Designing a minibinder against Klebsiella pneumoniae CitB

Our target is the transcriptional regulatory protein CitB: MDSITTLIVEDEPMLAEILVDNIKQFPQFDVIGIADKLESARKQLRLYQPQLILLDNFLPDGKGIDLIRHAVSTHYKGRIIFITADNHMETISEALRLGVFDYLIKPVHYQRLQHTLERFARYRSSLRSSEQASQLHVDALFNIQAREQTEPASAPLRGIDESTFQRVLQLFADPTVVHTADSLARILGSSKTTARRYLEQGVKNDFLEAEISYGKVGRPERIYHGKQTYPEQR

Our starting binder has 67 residues: MSARSDRIYDEAVRLLNQYLAENDEEALERALEAVKEIPPKQRRKILLMAYFFSGDEGLKQRFKDAR

The predicted pose of the binder on its target:
Amino acid sequence: MDSITTLIVEDEPMLAEILVDNIKQFPQFDVIGIADKLESARKQLRLYQPQLILLDNFLPDGKGIDLIRHAVSTHYKGRIIFITADNHMETISEALRLGVFDYLIKPVHYQRLQHTLERFARYRSSLRSSEQASQLHVDALFNIQAREQTEPASAPLRGIDESTFQRVLQLFADPTVVHTADSLARILGSSKTTARRYLEQGVKNDFLEAEISYGKVGRPERIYHGKQTYPEQR
Amino acid sequence: MSARSDRIYDEAVRLLNQYLAENDEEALERALEAVKEIPPKQRRKILLMAYFFSGDEGLKQRFKDAR
């Protein structure tokens, strides 16, 4: 079973050491180098061709995002995960455009690191299963990546399918979008009762808000929209 | 950095990670005992690891106090 060769790019020596020692607890991963600056990272990328780079954006000789640009320009075939204190949307947007596998903002909760490493291992295993892909295989690969960025914390209630619940939440990604149990039932191809279960679960889990709309024809109607989240909510 | 202290250190890392993943308080107590038996540099790594992976100053302080 082939190990995932990993380069750590982190200029703080003790932090680099604790990352190495923690990642050693994951048997799929093999840390083959540490770079404390951008210049060293470029050399080690060229020399070792690591399958994964764990990258800080703040380095003494430049920004880690420039390593990604370099990697793209040289047709690097591995993937990159940011682990950084940089929380500026400009950096995050650029990282997304450049196709990084994940972006972890320091301080990094252990479960979040564990989850992204496990997802990367599944992703890599899926890529190696065949030379050609069916549409089903392609969808599975993209689902692995998308699910890793938005994973909900709570277990689903009985009678709720988790993949369908995630589809429902995605319909509300735009906070101006409004649905009722009836409109959602139409979209899902389900009963109104089933759609209401998903909507009320979203409200219970604090992803959705519900309001009573008093229509002119007498009966109030419960309408649902996505919850607006401020940064202080984390 | 003996082979014995390295094994104890690796077990402390595993126990800390078990606590951080599952809120396993017995794992945390075992990790706190283990750090008393490893060299200062390895203890410092566990302390920083606890803070880095939780953001919890209280947890960091518990490992600092366990010496």

Every structure and binding effect we discuss is a computed prediction, and none is a laboratory measurement.

Let's begin with the site. A target helix presents hydrophobic M14, L15, I18 and L19 alongside acidic E17 and D21, and nearby a loop runs from K106 to H109, leading into Y110. The binder's third helix lays L48, M49, F52 and F53 across this surface, while its K41 and K45 form salt bridges on the acidic side. The backbones of binder F52 and F53 hydrogen-bond to those of target V108 and Y110. The binder's first helix reaches target D21, N22, Q25, Y110 and Q111. We compare each variant with the parent sequence, meaning the best design so far.

1. We start with K41Y in the third helix, replacing the lysine that pairs with target E17. The variant ranks slightly better and becomes the parent sequence. The tyrosine hydrogen-bonds to E17 and rests against both it and target M14, so it may suit this border between polar and greasy surface. The binder also shifts, bringing its Y51 onto target P107 and taking its Y9 and V13 away from target D21 and Q25.

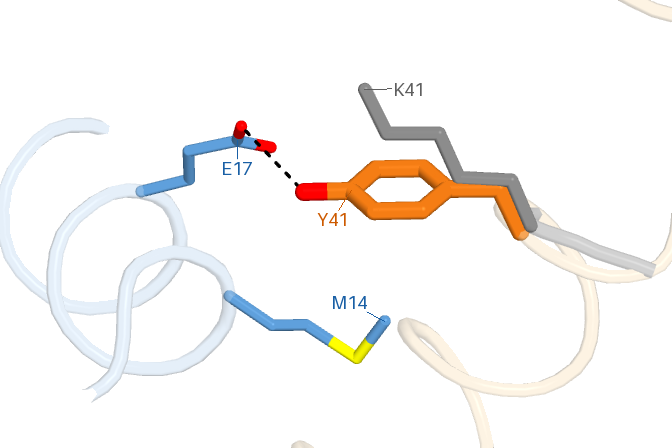
K41Y beside target M14 and E17, with the old binder overlaid on the new pose, the old side chain gray, the new one orange and target residues blue. These views use one predicted model apiece and draw its polar contacts as dashes; only those that persist from model to model count as bonds in the text.

2. V13I enlarges a first-helix valine that now has no steady hold on the target. The score is essentially unchanged, and we keep the parent sequence. Isoleucine finds no partner either, and new hydrogen bonds from binder residues 21 to 23 to target L157 and R158 bring no evident benefit.

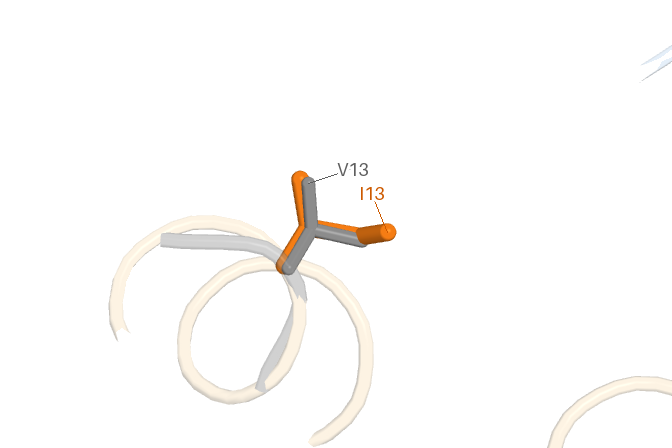
V13I, with the old binder overlaid on the new pose and no target residue near enough to draw.

3. Now consider K45Y. This third-helix lysine lies along target M14, E17 and I18 and forms salt bridges with E17 and D21. The variant scores far below the parent sequence and is dropped. It cannot be placed on the target with confidence, so we have no new contacts to read. Presumably a rigid, neutral ring cannot replace a flexible chain that crosses hydrophobic surface and delivers a positive charge to the acids.

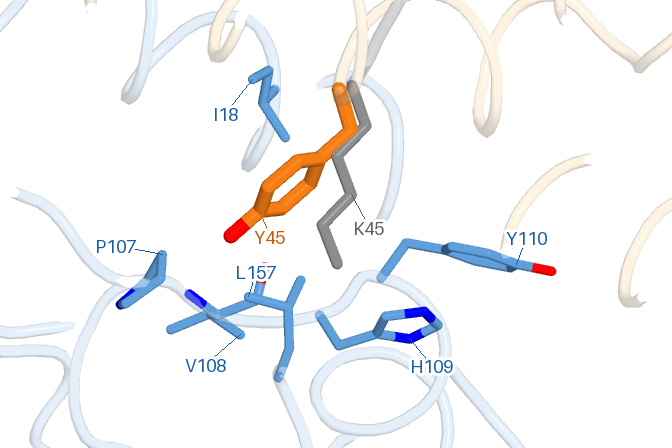
K45Y, with the old binder overlaid on the new pose, showing target I18, P107 through Y110, and L157.

4. R44E reverses the charge of a third-helix residue that leans on target M14. Predicted affinity is far higher, and we carry the mutation forward. Glutamate still touches M14 and makes no salt bridge with the target. The pose changes, however: binder Y9 and V13 regain target D21 and Q25, while binder Y51, F52 and F53 give up some packing. The gain may come from this reseating, or from less repulsion beside the binder's own R43 and K45.

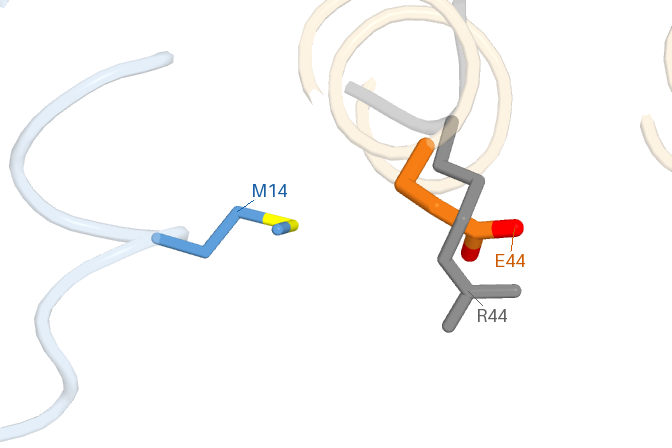
R44E beside target M14, with the old binder overlaid on the new pose.

5. One helical turn along, L48V shortens a leucine nestled among target M14, L15 and I18. This mutation is expected to hurt, so leucine stays. Valine reaches only M14, which suggests that the patch needs the longer side chain. New contacts elsewhere, with target E200 and I212, do not make up the difference.

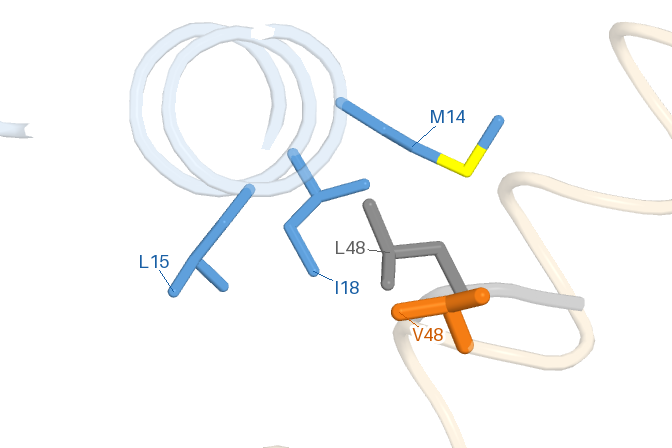
L48V with target M14, L15 and I18.

6. D24K changes the loop after the first helix, where aspartate forms a salt bridge with target R196. The variant is slightly inferior by the score and is set aside. Lysine has no stable target contact, and binder L48 slips off target L15. The likely cost is trading an attractive charge pair for two positive charges.

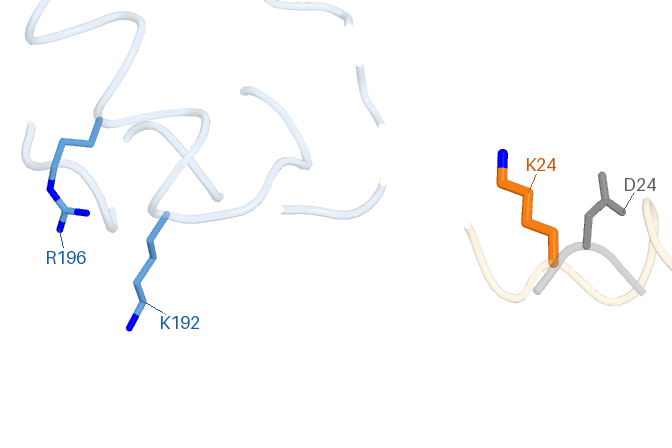
D24K with target K192 and R196.

7. Here V13I comes with A34G in the second helix and R43K in the third. Of the old residues, only V13 touches the target, at Q25. The variant ranks about level with the parent sequence, which we retain. Isoleucine keeps the Q25 contact, and the other two remain off the interface. Each mutation may be neutral, or their effects may cancel, since glycine tends to destabilize helices.

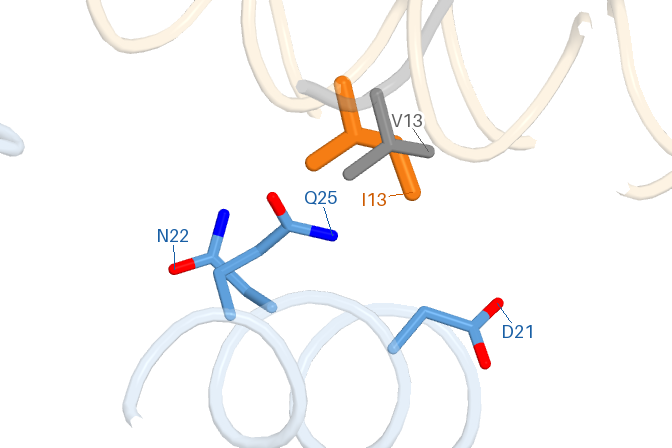
V13I with target D21, N22 and Q25.

8. A12L, L47I and E57L alter the first, third and fourth helices, all at positions without a regular target partner. Predicted affinity hardly moves, and none is kept. The new side chains do not engage the target either. Elsewhere the binder picks up target A210, E211 and R222, while its L48 loses target L15.

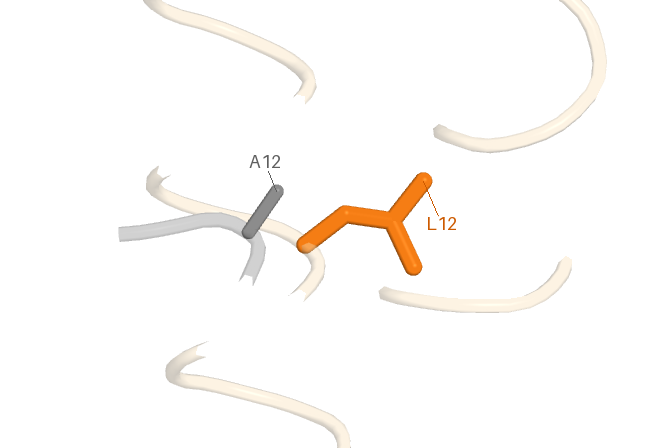
A12L, with no target residue close enough to show.

9. Another combination joins V13I to M1S at the amino terminus and K60Q in the fourth helix. Binder V13 rests on target Q25, while M1 and K60 lack steady contacts. This variant scores above the parent sequence, and all three mutations go forward. Isoleucine now spans target D21 and Q25, while S1 and Q60 stay unengaged. The extra packing may contribute, but V13I has already appeared twice without a gain, so we cannot credit any one mutation.

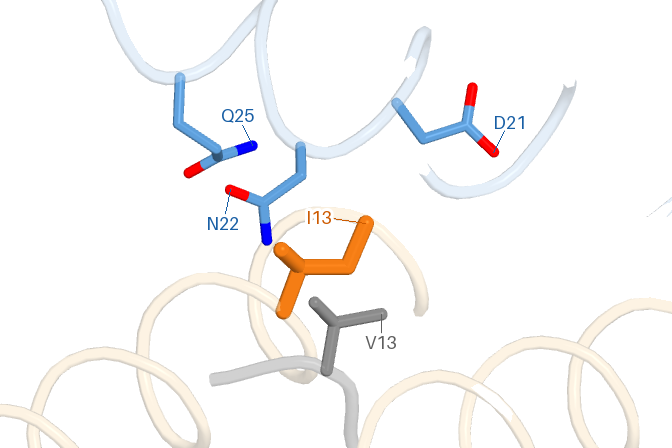
V13I alongside target D21, N22 and Q25.

10. G55V adds a side chain in the loop after the third helix, where glycine only grazes target P107. The variant ranks far worse, so we keep glycine. Valine presses against target H109, binder E44 loses target M14, and new polar contacts form with target Q25, R196 and E200. Glycine can adopt backbone angles that valine resists, so a strained turn beside the target loop is a plausible cause.

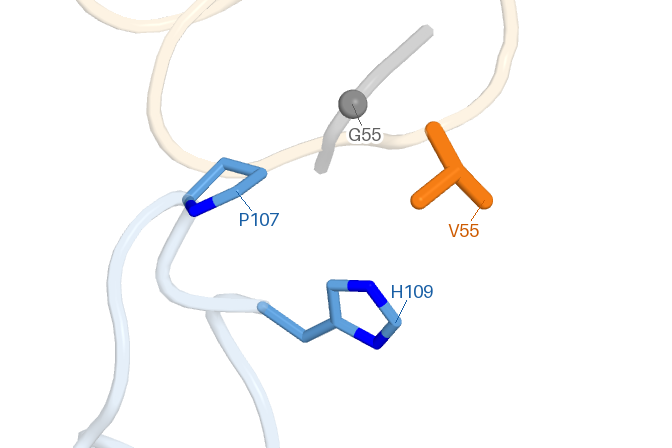
G55V with target P107 and H109.

11. E29P replaces a second-helix glutamate that makes no lasting target contact. Predicted affinity is lower, and the mutation is discarded. Proline has no partner either, and binder I13 loses target D21. Proline lacks the backbone hydrogen that a helix uses for bonding, so it probably disturbs the scaffold behind the interface.

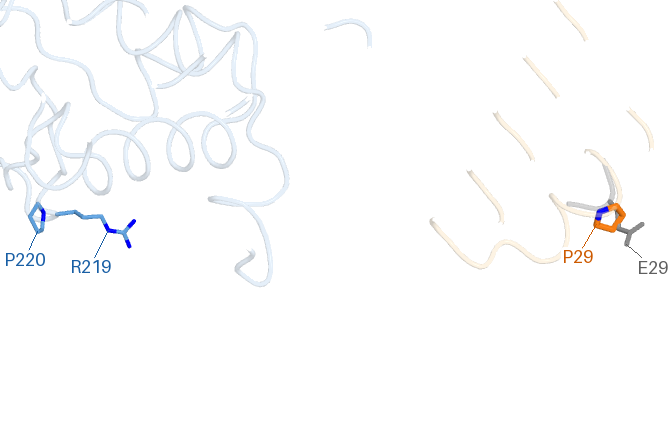
E29P with target R219 and P220.

12. Back in the third helix, Y51I replaces a tyrosine that just brushes target P107. The two designs score about alike, and the parent sequence stands. Isoleucine touches P107 just as lightly, which suggests that the ring adds little here. New contacts from binder D10 to target K24 and from binder N23 to target E200 yield no net gain.

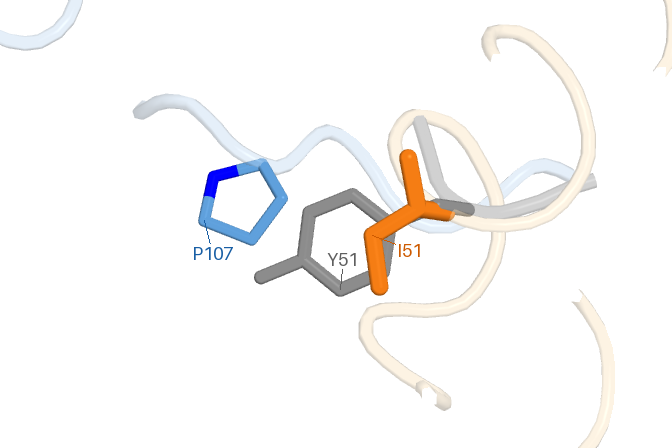
Y51I beside target P107.

13. I46M changes a third-helix isoleucine with no consistent target contact. The variant is superior by the score and becomes the parent sequence. Methionine also stays off the target, but binder E22 gains a salt bridge with target R197, and binder F52 settles against target P107. Perhaps the more flexible side chain adjusts how the binder's helices pack, though the contacts do not establish that.

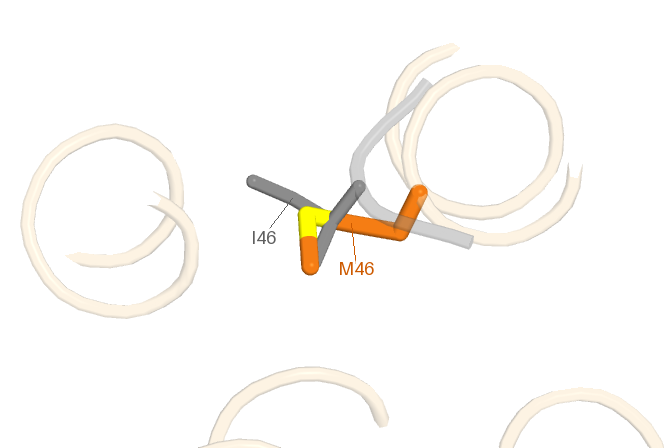
I46M, with no target residue within drawing range.

14. F52A removes a third-helix ring that contacts target L15, I18, K106, P107 and V108. The mutation is expected to make little difference, and we retain phenylalanine. Alanine loses that packing but preserves the backbone hydrogen bond to V108. Binder Y51 moves against target P107, contacts appear with target L157 and P220, and the R197 salt bridge disappears. The backbone bond may matter more than the ring, but the contacts do not fully explain this tolerance.

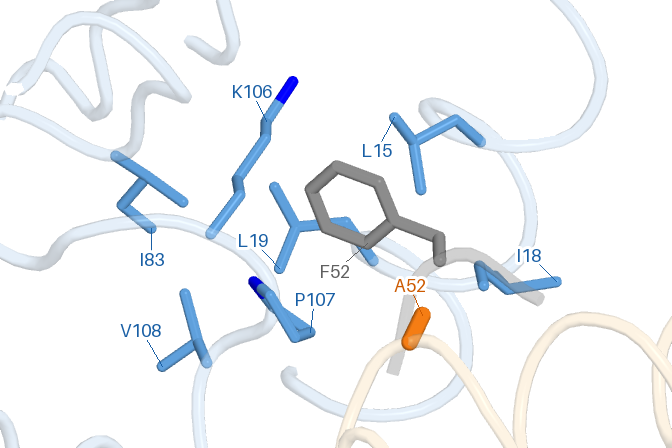
F52A with target L15, I18, L19, I83, K106, P107 and V108.

The best design overall is variant 13, carrying M1S, V13I, K41Y, R44E, I46M and K60Q. It ranks far better than the start, and its interface is predicted with confidence.

Here is its sequence: SSARSDRIYDEAIRLLNQYLAENDEEALERALEAVKEIPPYQREKMLLMAYFFSGDEGLQQRFKDAR

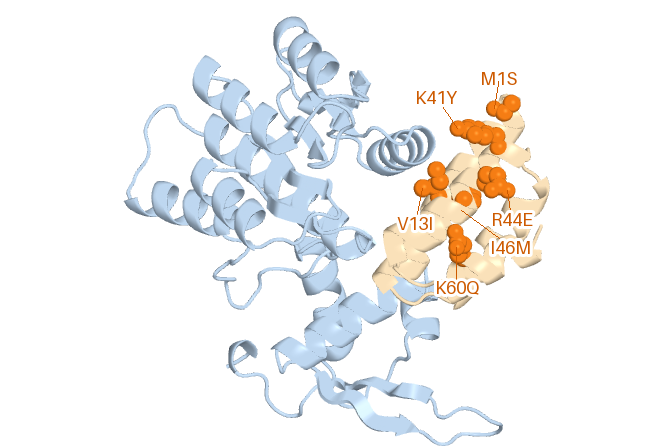
The final complex, with the target pale blue, the binder pale orange and side chains that differ from the start as orange spheres.

So what does CitB want from a binder? The predictions favor a third helix with lysine at 45 to meet target E17 and D21, and a leucine-sized hydrophobic residue at 48 to cover target M14, L15 and I18. They strongly prefer glutamate to arginine at 44 and slightly prefer tyrosine to lysine at 41. Methionine at 46 is also favored, apparently indirectly.

Binder positions 52 and 53 make backbone hydrogen bonds to target V108 and Y110, and alanine is tolerated at 52. In the first helix, Y9, I13, N17, L20 and A21 supply a mix of hydrogen bonds and packing, although only position 13 is tested. At the edge, acidic binder residues suit the target's basic ones: D24 pairs with R196 in an earlier design, and E22 and E26 pair with R197 and K192 in the final one. The predictions argue most strongly against tyrosine at 45 and valine in place of glycine at 55, plainly against valine at 48 and proline at 29, and mildly against lysine at 24.